# Side-chain changes in a nanobody against an ascorbate-specific PTS EIIA component

The starting design is a nanobody (VHH) modelled with all three CDRs against the ascorbate-specific PTS system EIIA component from Lachnospiraceae. All structures and binding effects here are computed, not measured.

Target: MICTRVIEEVKDYQSAIKMTCDILEEKGAVNHTYYQAILDNIEKYGGYFYLGKGICMPHAKTEDGAIKSGMCVLMVKNKVRFFNNQVRVFITIAAKGEMEHFKNLHRIANFCNDEEKMKRLEEIKDEKELLELIGE

Starting nanobody: EVQLVESGGGVVQPGRSLRLSCAASGFEIGLVYMHWVRQAPGKGLEWIGNIGLIGYTIYNPSLKSLVTISRDDSTNTLYLQMNSLRAEDTAIYYCARDSVYDYEIEYWGKGTLVTVSS

Predicted starting complex, target first:
């Protein structure tokens, strides 16, 4: 399941990640502990899920509150600082198992390596357009 | 079956450069985090750096000016470029796969020995 949101700004990267986790929880993909597990991983490992191109991929282990496969793509028009990077897109994922996790990674890698989609991403106005672009 | 095979090690004079290769099979190198790690004689493991899904690299701050990690997805090969080698860079160099899923290095290569001596 894929959910999208487009917003103008957010206070910080923690708030952006919280928003994506709340959406995934509402859809039944994660439970309430998933957000803190992501923050704990950031404290332990640093900015490890920054992918480049202003995109990061927040996630935690299945045992840390993942219930089913899900993806929430949040675009923040006013970029947010994440360590030494400016982030516009947060792709928070959850997976119930390794196979579902690799499927998520494959979709994200193909999306991020598609230069036409990256250019169209800069022109996205609302969540419907973002959903169509991700779903292509 | 996941396999990682390092190559390119050997004896090299101080001040020279060396590029190590890691041939990966059994998975797509561009869908995981790949790491370089080294172990000098009688020392513990030292993390060199990694490369992520779309090519973003993170380095050990103490080594950042001396090394470059890259990969070629079409040949499924990871690279470590080392410049201005010193005697203290003598070590066994390992490539390793980190499953983003569980945040642990799951698979290690057998390593390739680099000896820096005059």

Numbering runs sequentially along each chain, without an antibody scheme. In CDR1, L31 touches target H106, V32 meets target F102, and Y33 hydrogen-bonds to the backbone of target Y48. In CDR2, L53 rests against target M57 and L105, while I54 and Y56 line the target's Y50–K53 loop. In CDR3, V100 through Y103 gather around target H59, K61 and H101, with Y103 also reaching target N41, Y45 and Y48.

## 1. Y33R

Binder Y33 hydrogen-bonds to the backbone of target Y48. Replacing it with arginine gives a large predicted gain and a new baseline.

R33 keeps that bond, while binder L53 trades target M57 for I108 and A109. Arginine may present a better donor to the backbone carbonyl, though the local contacts alone don't explain so large an effect.

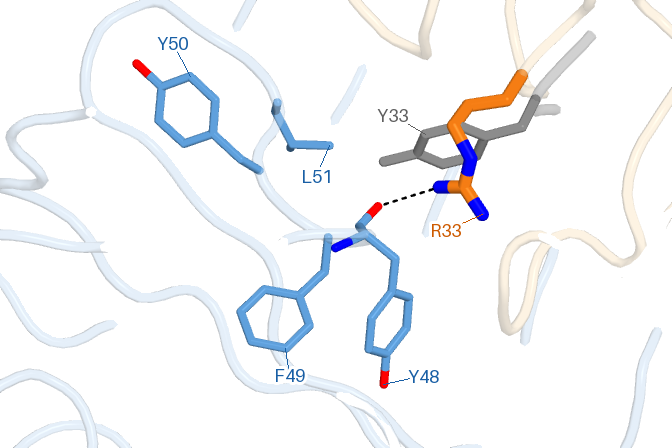
Y33R beside target Y48, F49, Y50 and L51, with the old side chain gray, the new one orange and target residues blue. Only one of the repeated predictions is pictured each time, with dashes for its possible hydrogen bonds; a bond that most other predictions lack is treated as absent in the text.

## 2. Y103M

In the current baseline, binder Y103 leans on target Y48. With methionine, predicted affinity rises, and the mutation is kept.

M103 touches both Y45 and Y48 of the target, and binder L31 picks up target F102. A flexible, nonpolar chain probably adapts well to the tyrosine rings.

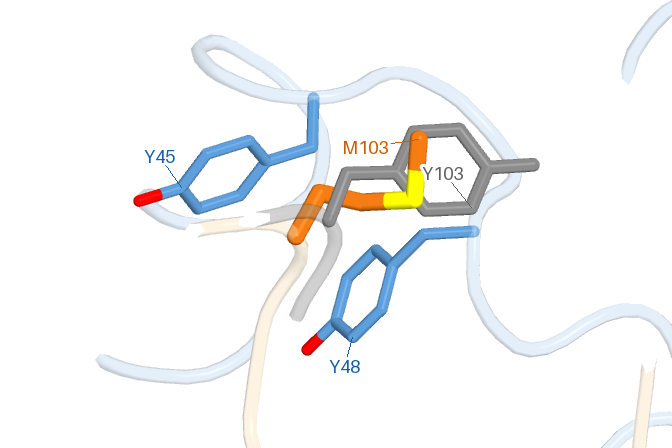
Y103M with target Y45 and Y48.

## 3. I54W

Binder I54 sits against target L51, K53 and C112. Tryptophan here brings a large predicted loss, so isoleucine stays.

The complex can no longer be modelled reliably. The indole may be too big for the space between the target's loop and helix.

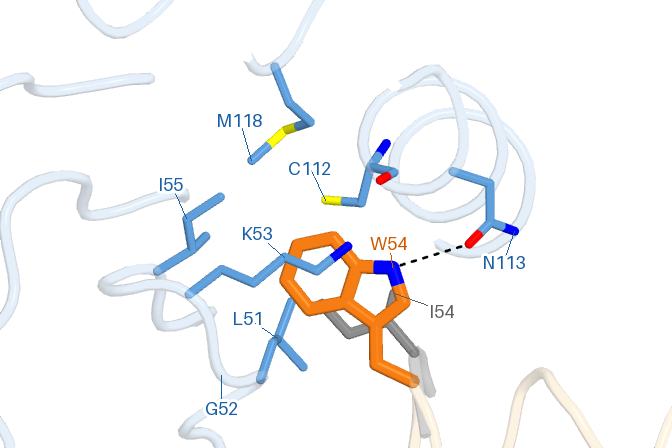
I54W near target L51, G52, K53 and C112.

## 4. Y101Q

Binder Y101 contacts target K61 and H101, and its backbone hydrogen-bonds to target H59. Glutamine leaves predicted affinity about level and is not adopted.

Q101 retains the K61 and H101 contacts, loses the H59 bond and forms hydrogen bonds to target T62. These new bonds may roughly offset what is lost.

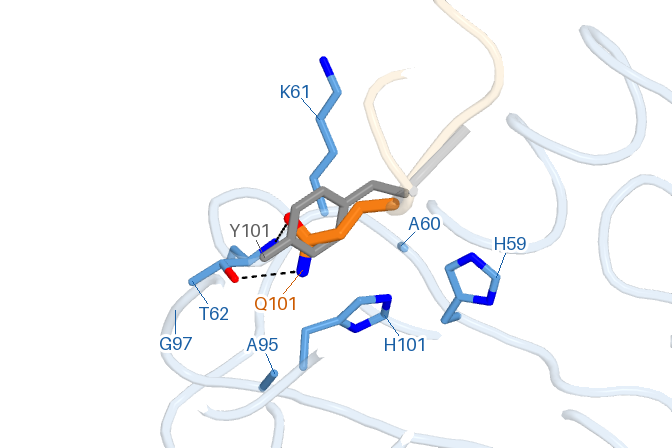
Y101Q among target H59, K61, T62 and H101.

## 5. V32F

Binder V32 touches F102 on a target helix. Phenylalanine is expected to enhance affinity greatly, and it joins the baseline.

F32 meets the same partner, probably with broader contact between the rings. Binder E28 also gains a hydrogen bond to target H106, although binder D102 loses a salt bridge to target K61.

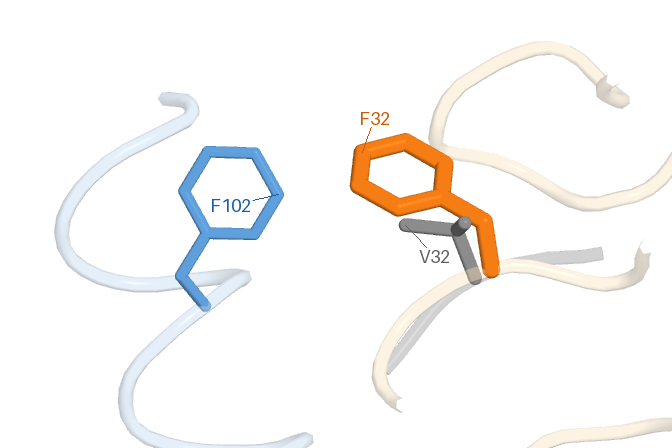
V32F next to target F102.

## 6. F32Q

Glutamine now replaces binder F32, which lies against target F102. Predicted affinity falls sharply, and F32 is retained.

Q32 only grazes F102. Together with the valine comparison, this suggests that the site rewards a broad nonpolar face.

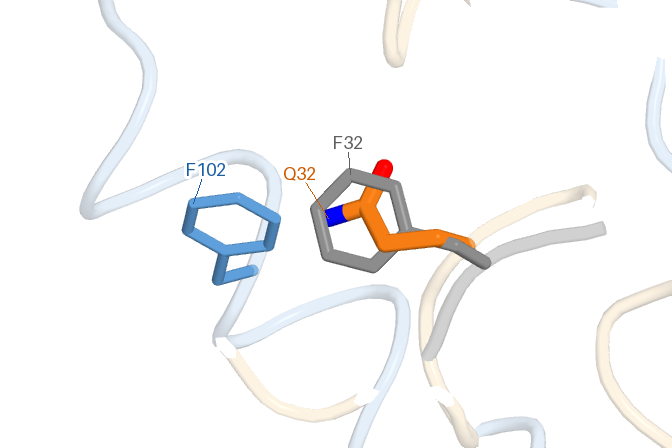
F32Q next to target F102.

## 7. R33Q

Binder R33, hydrogen-bonded to the backbone of target Y48, becomes glutamine. The result is a large predicted loss, leaving the baseline unchanged.

Q33 hardly reaches Y48, and binder Y101 loses its bonds to target T62. Glutamine can donate a hydrogen bond but is probably too short to do so here.

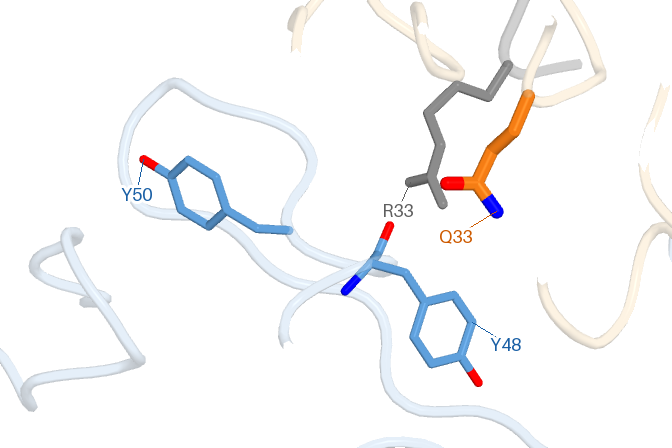
R33Q with target Y48 and Y50.

## 8. R33F

Phenylalanine takes the place of the same arginine, the partner of target Y48's backbone. This is expected to reduce affinity strongly, so R33 stays.

F33 touches target F49 but cannot make the backbone bond, and binder L53 loses target I108 and A109. The position seems to need both reach and a donor. Tyrosine offers both, so arginine's advantage may lie in its charge or flexibility.

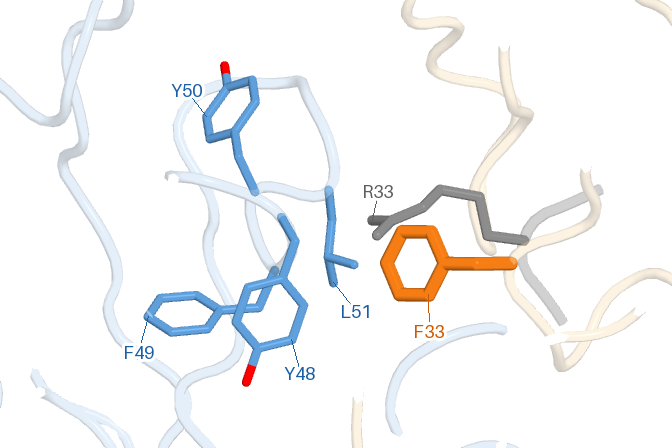
R33F alongside target Y48, F49, Y50 and L51.

## 9. L31F

Binder L31 nestles against target F102, L105 and H106. With phenylalanine, predicted affinity falls steeply, and the mutation is dropped.

F31 contacts target H106 and A109 instead. The hydrogen bonds from binder E28 to target H106 and from binder R33 to target Y48 disappear, suggesting that the ring displaces CDR1.

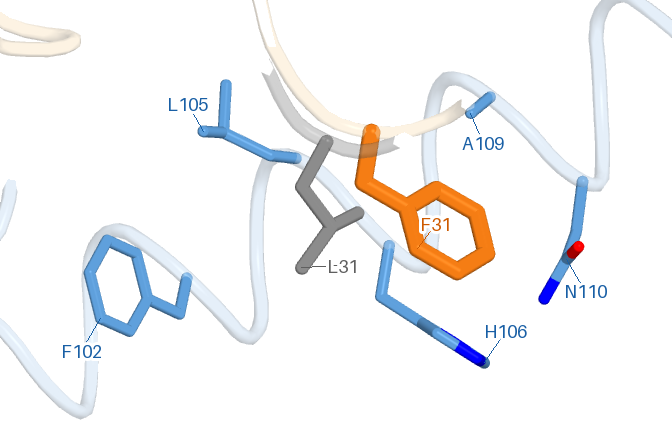
L31F facing target F102, L105, H106 and A109.

## 10. M103W

Binder M103 now touches target N41, Y45, Y48 and K61. Tryptophan produces a large predicted loss, so methionine remains.

W103 keeps only the tyrosine contacts, and binder Y101 loses its packing with target H59 and its bond to the target T62 backbone. Since tyrosine also trails methionine, bulky, rigid rings appear to fit less well here.

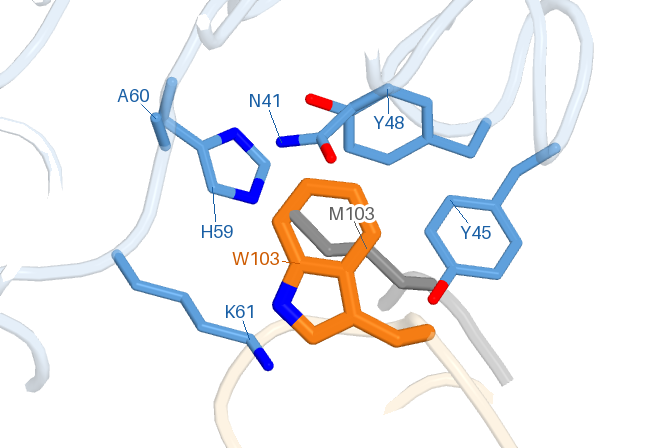
M103W among target N41, Y45, Y48 and K61.

## 11. Y101Q

This mutation returns on a baseline that includes F32. Binder Y101 now contacts target H59, K61 and H101, with hydrogen bonds to target H59 and T62. Predicted affinity falls markedly with glutamine, and Y101 stays.

Q101 preserves the K61, T62 and H101 interactions but loses H59. Unlike in trial 4, tyrosine already bonds to T62, so glutamine probably has nothing new to offer in exchange. A mutation's effect can depend on its background.

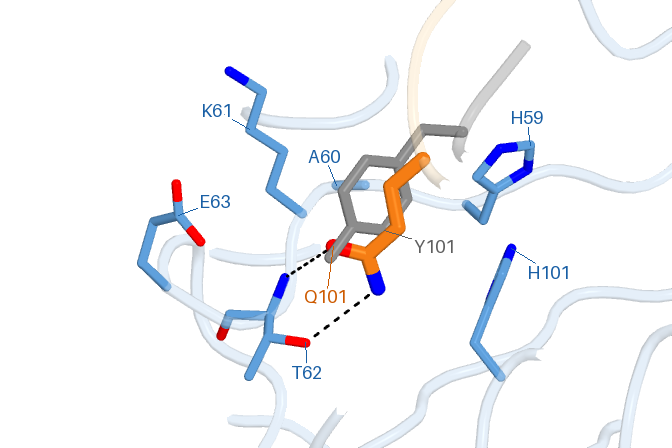
Y101Q with target H59, K61, T62, E63 and H101.

## 12. Y56F

Binder Y56 rests on target G52. Removing its hydroxyl leaves predicted affinity essentially unchanged, and the baseline keeps tyrosine.

F56 lies along target Y50, L51 and G52. The hydroxyl seems dispensable, and touching more of the loop brings no evident benefit.

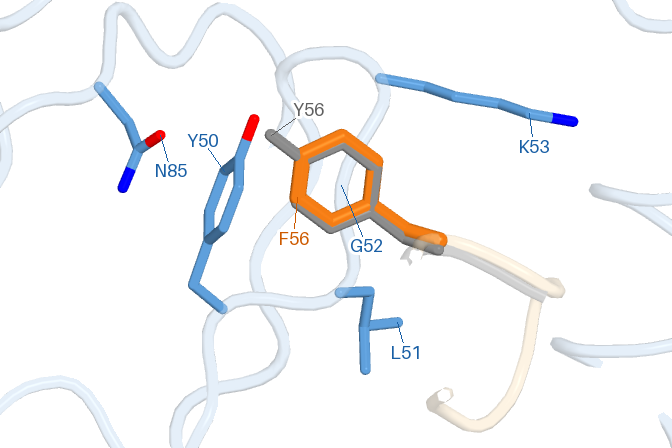
Y56F by target Y50, L51, G52 and N85.

## 13. L53Q

Binder L53 is surrounded by target L51, L105, I108 and A109. Glutamine is expected to reduce affinity greatly and is not carried forward.

No dependable binding arrangement emerges. A plausible cause is the cost of burying an amide among nonpolar side chains that cannot hydrogen-bond to it.

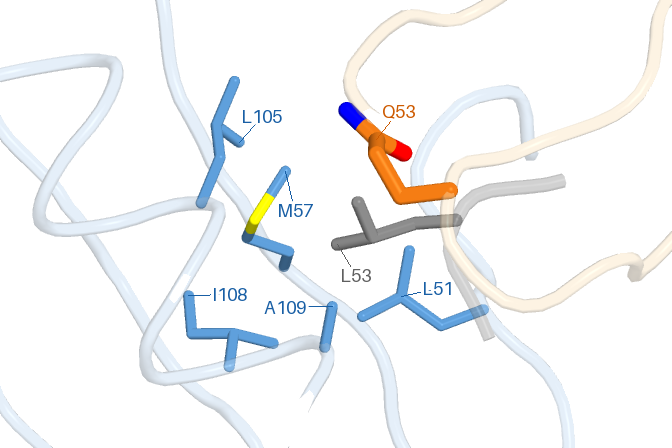
L53Q amid target L51, M57, L105, I108 and A109.

## 14. I54Y

Tyrosine replaces binder I54, which contacts target L51, G52, K53 and C112. A large predicted loss follows, and the baseline stands.

The nanobody's placement is too uncertain to read contacts from. As with tryptophan, a large ring probably crowds this site.

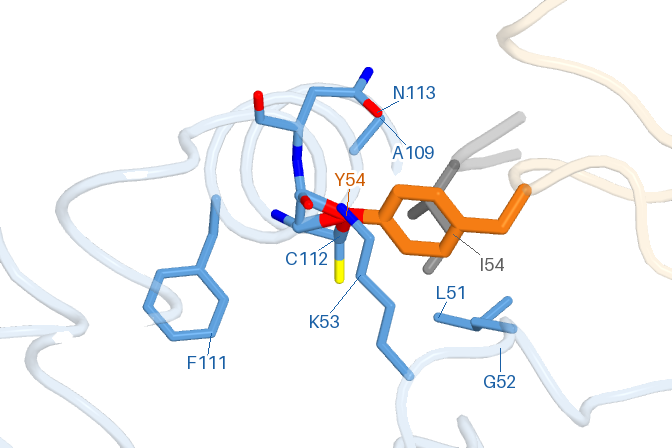
I54Y near target L51, G52, K53 and C112.

## 15. Y101F

Binder Y101 lies against target H59, K61 and H101 and hydrogen-bonds to target H59 and T62. With phenylalanine, predicted affinity falls, so tyrosine is kept.

F101 preserves everything except the bonds to T62, which points to a real contribution from the hydroxyl in this model.

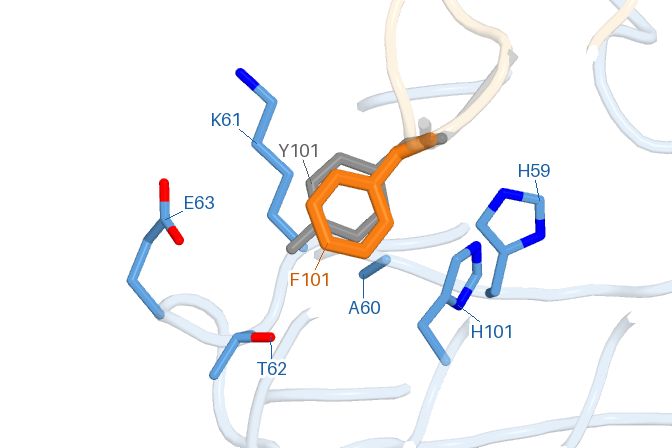
Y101F beside target H59, K61, T62 and H101.

## The best design and what the target favors

The top-ranked variant is V32F+Y33R+Y103M, the baseline since trial 5, with a large predicted gain over the start.

Final nanobody: EVQLVESGGGVVQPGRSLRLSCAASGFEIGLFRMHWVRQAPGKGLEWIGNIGLIGYTIYNPSLKSLVTISRDDSTNTLYLQMNSLRAEDTAIYYCARDSVYDMEIEYWGKGTLVTVSS

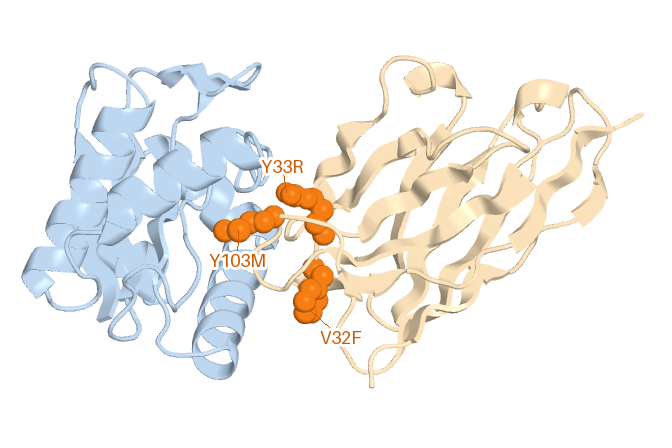
The final complex, with the target pale blue, the binder pale orange and the side chains of V32F+Y33R+Y103M as orange spheres.

The predictions favor a binder that covers the target's F102–C112 helical face and the adjacent L51 with well-fitted nonpolar side chains: leucine at 31, phenylalanine at 32, leucine at 53 and isoleucine at 54. Along the target's loops they favor hydrogen bonds, with arginine at 33 reaching the target Y48 backbone and tyrosine at 101 engaging target H59 and T62. Flexible methionine at 103 suits target Y45 and Y48, while binder position 56 accepts tyrosine or phenylalanine.

On the binder, the same predictions argue against bulky rings at 31, 54 and 103, glutamine at the nonpolar positions 32 and 53, a shorter or nondonating side chain at 33, and giving up either the ring or the hydroxyl at 101.